Designing a minibinder for polysialic acid O-acetyltransferase

The target is polysialic acid O-acetyltransferase from Flavobacterium bizetiae: MLSSGIRILTGDSHSIIDLNSETRINYASNVKIGSHVWIGLDSLILKGVEIGKDSIVGSKSILTKKYGSNVIIAGSPAKIIKENITWDRERTYI

The starting binder is: DFYDENWEITIRVTVGGRELEAEARSLSEFKAAVKRINAENPELSRYARISFRADDDDDDDGDVSLDIKVKPNAPDDAHVEIIFRKAQ

All structures and binding outcomes here are computational estimates, and none has been measured.

What does W7H + V80I, in the binder's first and fifth strands, do to the starting design? Predicted binding is weaker, so neither substitution is kept. Originally, binder W7 rests against target L2 and S3, while the backbone of binder V80 hydrogen-bonds to target T10. The variant cannot be placed reliably on the target, so its contacts are unknown, and neither substitution can be blamed alone.

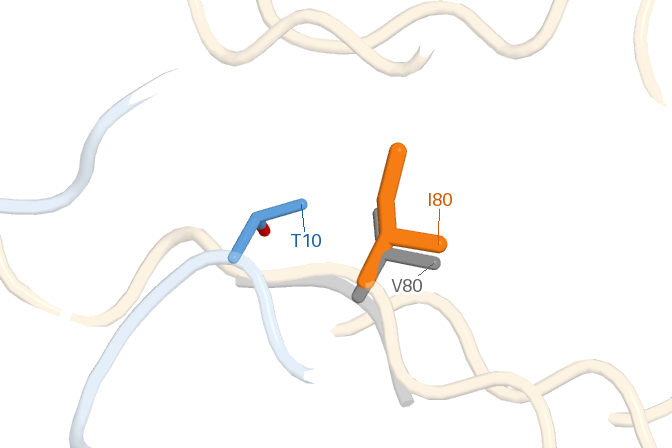
V80I is shown beside target T10, with the old side chain gray, the new one orange and the target residue blue. These views use one predicted model apiece and draw its polar contacts as dashes; the discussion ignores those that don't recur across predictions.

How about G17S, in a binder loop? Computed binding stays about level, and the starting design remains the running best. Neither glycine nor serine makes lasting contact with the target here. Contacts shift elsewhere, with binder D76 gaining target Y27 and binder D63 losing its salt bridge to target R89, for example, but to no clear net effect.

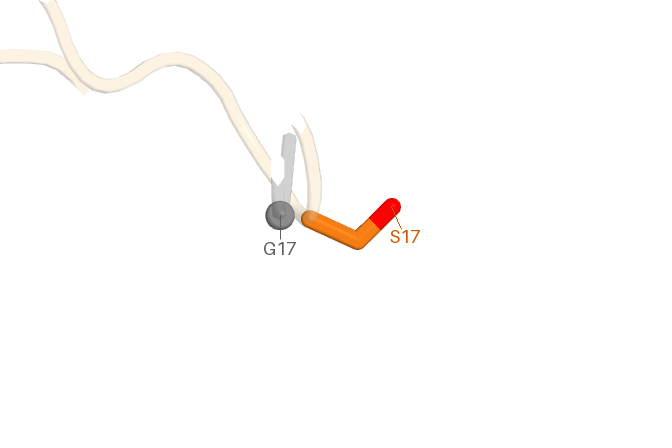
G17S is shown with no target residue near enough to draw.

What happens with F84Q, in the fifth strand? It comes out far behind in the prediction and is dropped. Binder F84 lays its ring against target L2 and I6 while its backbone pairs with target G5 and I6. With glutamine, no dependable bound arrangement emerges. A polar amide is probably a poor replacement for a broad aromatic ring among these hydrophobic side chains.

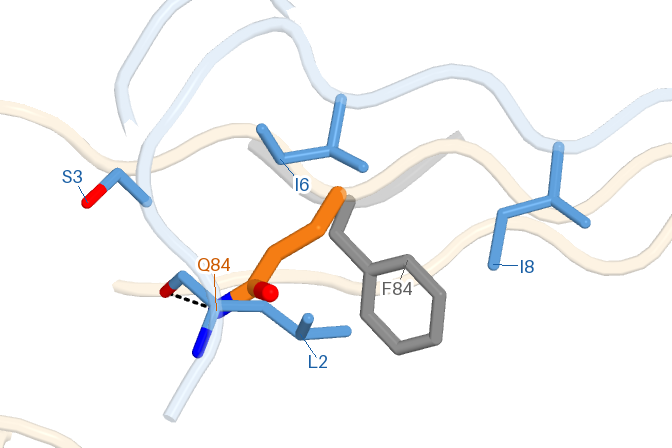
F84Q is shown with target L2, S3, I6 and I8.

Where does A74P + H79E, in a loop and the fifth strand respectively, leave the design? The pair is predicted to improve binding and becomes the running best. Binder A74 has no lasting target contact, whereas P74 lies against target Y27. Binder E79 keeps the histidine's contact with target G11 and adds hydrogen bonds to target S13, including its backbone, and a salt bridge to target R24. That arginine also gains a salt bridge with binder D77 while losing a hydrogen bond with the backbone of binder D76. Proline suits an aromatic face, and glutamate suits hydrogen-bond donors and positive charge, so either substitution or both could be responsible.

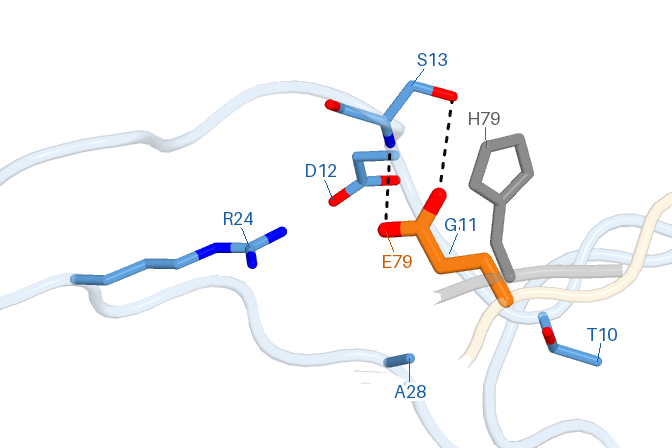
H79E is shown with target T10, G11, D12, S13, R24 and A28.

How does L66Y + R85F, in the fourth and fifth strands, compare with this running best? Computed binding goes down sharply, and the pair is discarded. Binder Y66 retains the leucine's backbone pairing and packing with target I33 and also reaches target L2. Binder position 85 only grazes target S4 and G5, before and after. Elsewhere, salt bridges disappear between binder D61 and target R89 and between binder D77 and target R24. The aromatic rings may disturb the fit, though their effects cannot be separated.

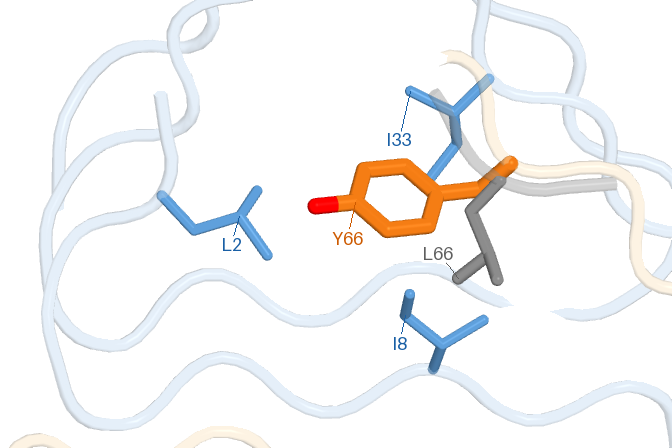
L66Y is shown with target L2, I8 and I33.

What follows from P72L, in the loop between those strands? Predicted binding is much weaker, so proline stays. Binder P72 only brushes target Y27 and A28, yet the leucine variant has no trustworthy placement on the target. Such light contact does not explain the loss. Proline restricts backbone rotation and may hold this loop in a useful shape.

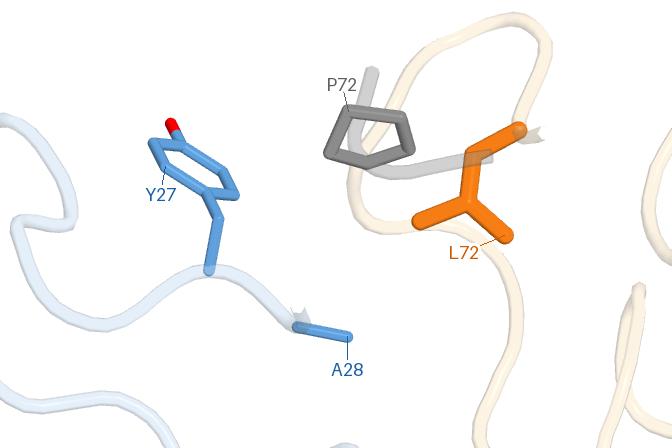
P72L is overlaid on the earlier design's pose, with target Y27 and A28.

Does K86R, in the fifth strand, make a difference? It comes out ahead in the prediction and joins the running best. Like lysine, binder R86 sits against target S4 and hydrogen-bonds to it through the backbone. The differences lie elsewhere: binder Y3 now meets target M1 and hydrogen-bonds to the backbone of target L2, while binder W7 leaves target S3 and binder D61 loses its salt bridge to target R89. The benefit may be indirect, through a better fit around the target's N-terminus.

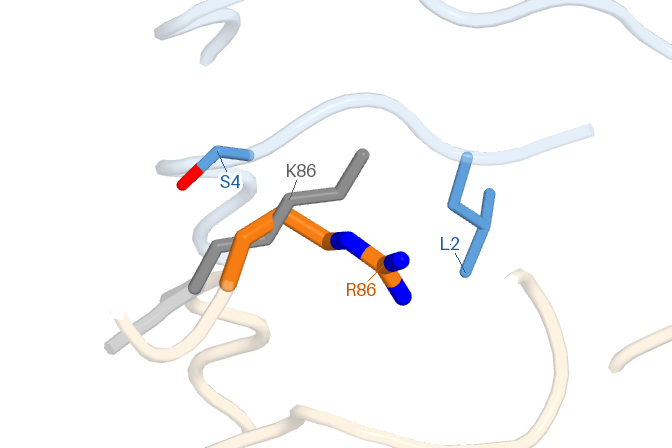
K86R is shown with target L2 and S4.

What about V64R + F84M, in a loop and the fifth strand? Together they are predicted to impair binding greatly, and neither is carried forward. Binder V64 rests on target L2, but R64 merely skims target G34, S35 and H36. Binder M84 preserves the backbone pairing and contact with target L2, yet loses the packing that F84 now makes against target I6 and I8. Thinner coverage of this hydrophobic patch is a plausible cause, and both substitutions could contribute.

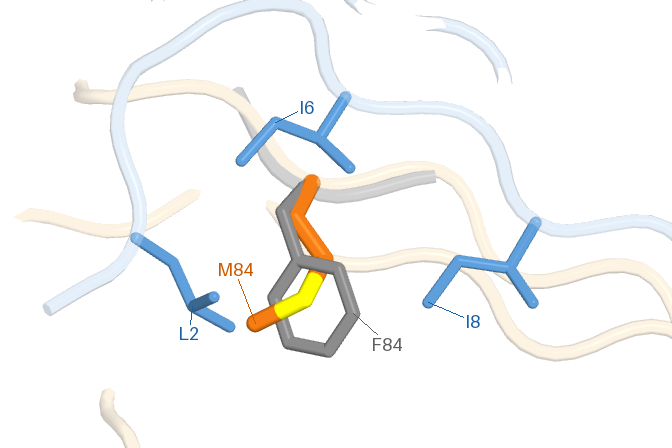
F84M is shown with target L2, I6 and I8.

How does the fifth strand respond to V80A? Computed binding falls steeply, so valine remains. Binder A80 makes the same backbone hydrogen bonds to target T10, but binder F84 loses contact with target I8, and binder D63 with target H36. Valine favors strand structure more than alanine does, and its size may help seat this strand. The larger isoleucine also appears in a losing variant, although only alongside W7H.

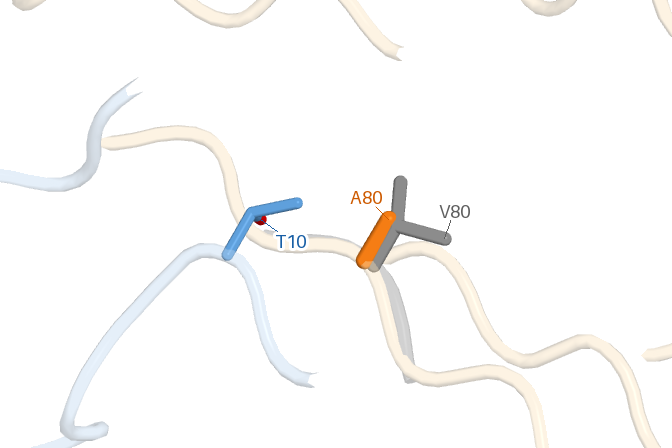
V80A is shown with target T10.

What is the effect of E81K, next along the strand? Predicted binding weakens, and the running best keeps glutamate. Binder E81 forms a salt bridge with target R7 and leans on target L9, while K81 retains only the latter contact. Reversing the charge probably costs an attraction and may introduce repulsion from the arginine.

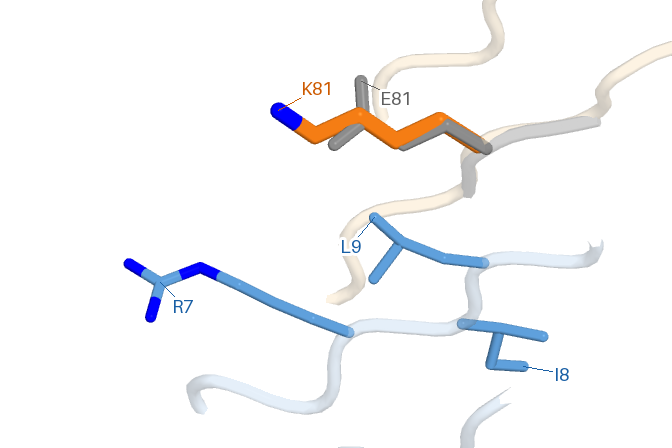
E81K is shown with target R7, I8 and L9.

And K69A, in the fourth strand? This variant comes out behind in the prediction and is set aside. Binder K69 lies along target N30, which alanine hardly reaches, and contact between binder D67 and target K32 also disappears. Lysine's long side chain seems to supply packing that a methyl group cannot.

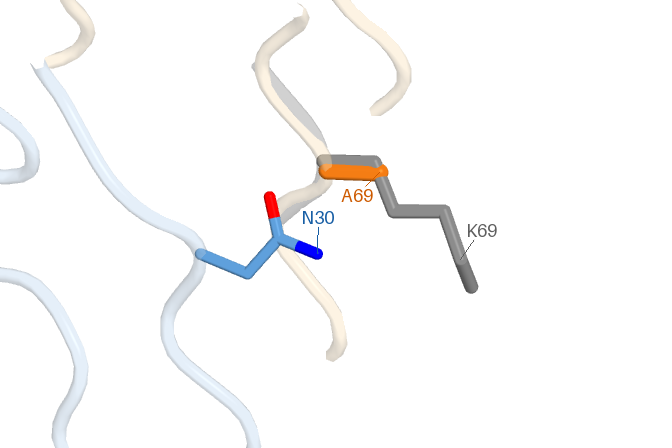
K69A is shown with target N30.

How does D67L, in the same strand, fare? It is predicted to impair binding, so aspartate stays. Both binder side chains touch target K32, and the contacts alone do not explain the result. A negative charge may suit the neighborhood of that lysine better than a hydrocarbon does, even without a salt bridge.

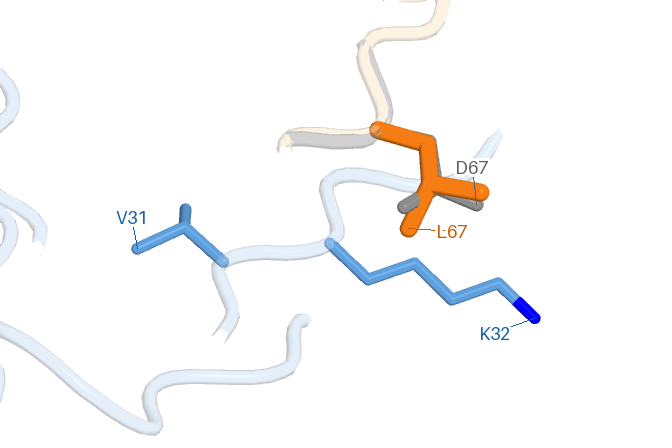
D67L is shown with target V31 and K32.

What does A78P do, in the loop just before the fifth strand? Predicted binding is stronger, making this the running best. Binder position 78 only grazes target T10 and A28 with either side chain. Its neighbors gain packing, however: binder D77 against target R24, and binder E79 against target S13. Proline may steady the backbone in a shape that presents these acidic residues well.

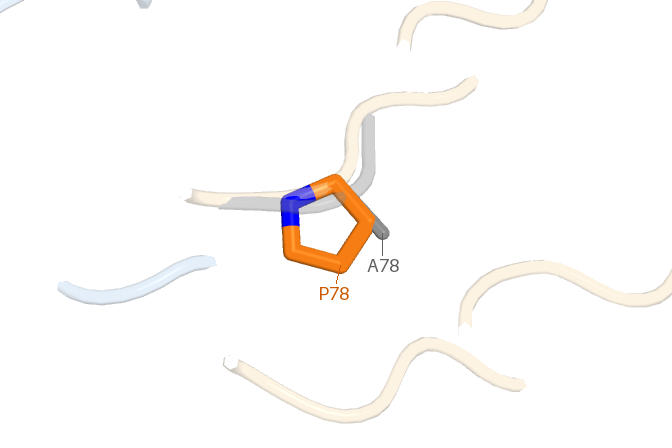
A78P is shown with no target residue close enough to draw.

Does N73D, in the same loop, change anything? Computed binding is essentially unchanged, and the substitution is not adopted. Neither asparagine nor aspartate holds a contact with the target, so the added charge apparently has no partner to exploit.

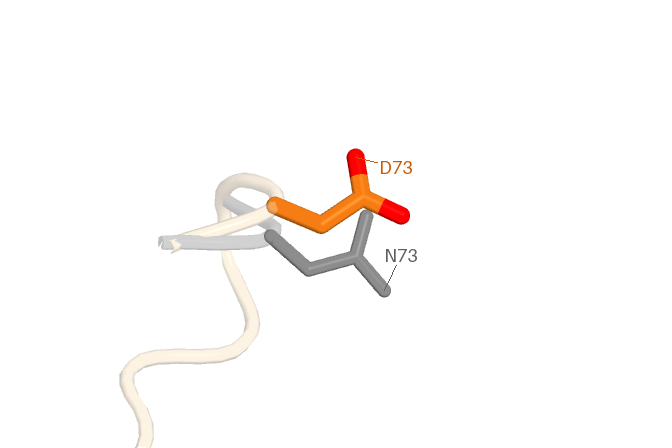
N73D is shown without target residues, none being near enough.

What comes of I82W + R85N, both in the fifth strand? The pair lands far behind in the prediction and is rejected. In the running best, the backbone of binder I82 pairs with target I8, while binder R85 lightly touches target S4 and G5. The variant yields no reliable complex. Bulky tryptophan might disrupt the pairing, or asparagine might destabilize the strand, but this trial cannot distinguish them.

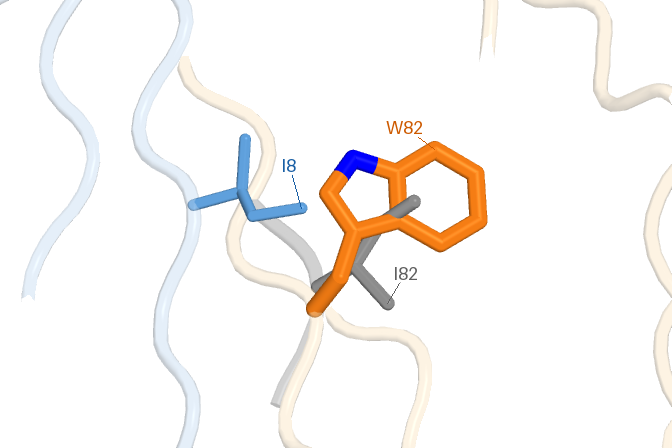
I82W is shown with target I8.

Where does F2Y + I83T, in the binder's N-terminal loop and fifth strand, come out? Predicted binding is about the same, and the running best stands. Binder position 2 has no persistent target contact either way, and binder T83 rests against target R7 as isoleucine does. Threonine shares isoleucine's branching near the backbone, which may be enough here.

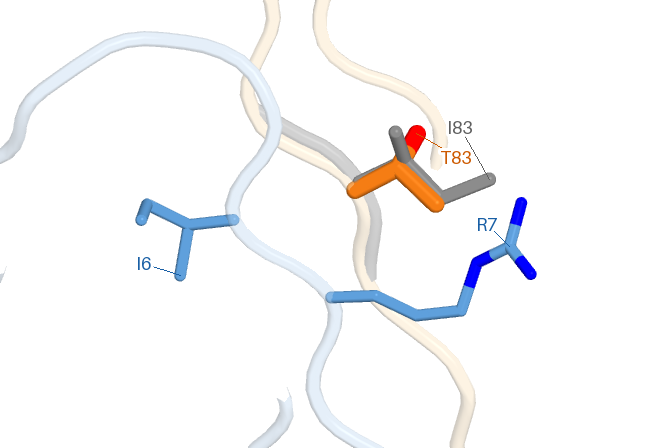
I83T is shown with target I6 and R7.

The overall best design carries A74P + A78P + H79E + K86R. Its predicted binding is far stronger than that of the start, and its interface is modelled with confidence.

Its sequence is: DFYDENWEITIRVTVGGRELEAEARSLSEFKAAVKRINAENPELSRYARISFRADDDDDDDGDVSLDIKVKPNPPDDPEVEIIFRRAQ

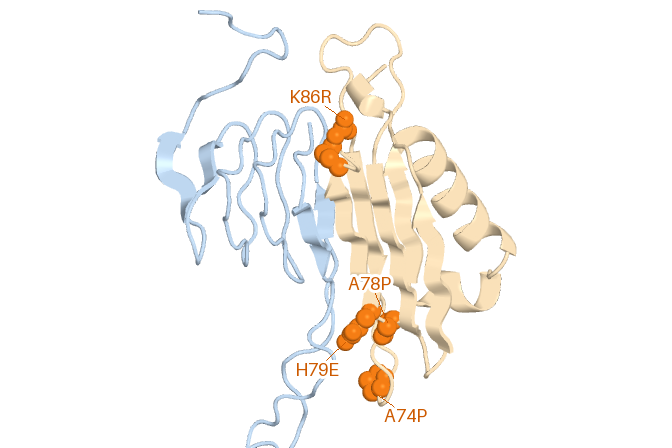
The final complex is shown with the target pale blue, the binder pale orange and the side chains that differ from the start as orange spheres.

For this target, the predictions favor a binder that pairs backbone to backbone along its fourth and fifth strands. Binder L66 and I68 pair with target I33 and V31, while binder V80, I82 and F84 pair with the target stretch from G5 to T10. Side chains still matter on this framework. The preferred binder has phenylalanine at 84 against target L2, I6 and I8, valine at 80, glutamate at 81 opposite target R7, aspartate at 67 near target K32, and a long side chain such as lysine at 69 against target N30.

Between the strands, the predictions favor a binder loop with prolines at 72, 74 and 78, together with acidic residues facing the target's loops. In the final model, binder D77 holds the salt bridge to target R24, and binder E79 hydrogen-bonds to target S13, although P74 and E79 are supported only as a pair. Arginine is preferred to lysine at binder position 86.

The predictions argue against making binder position 84 polar, shrinking 69 or 80, removing the negative charge at 67 or reversing it at 81, and putting leucine at 72. On the less direct evidence of paired substitutions, they also favor keeping aliphatic residues at binder positions 64, 66 and 82 over introducing arginine at 64 or large aromatic rings at 66 and 82.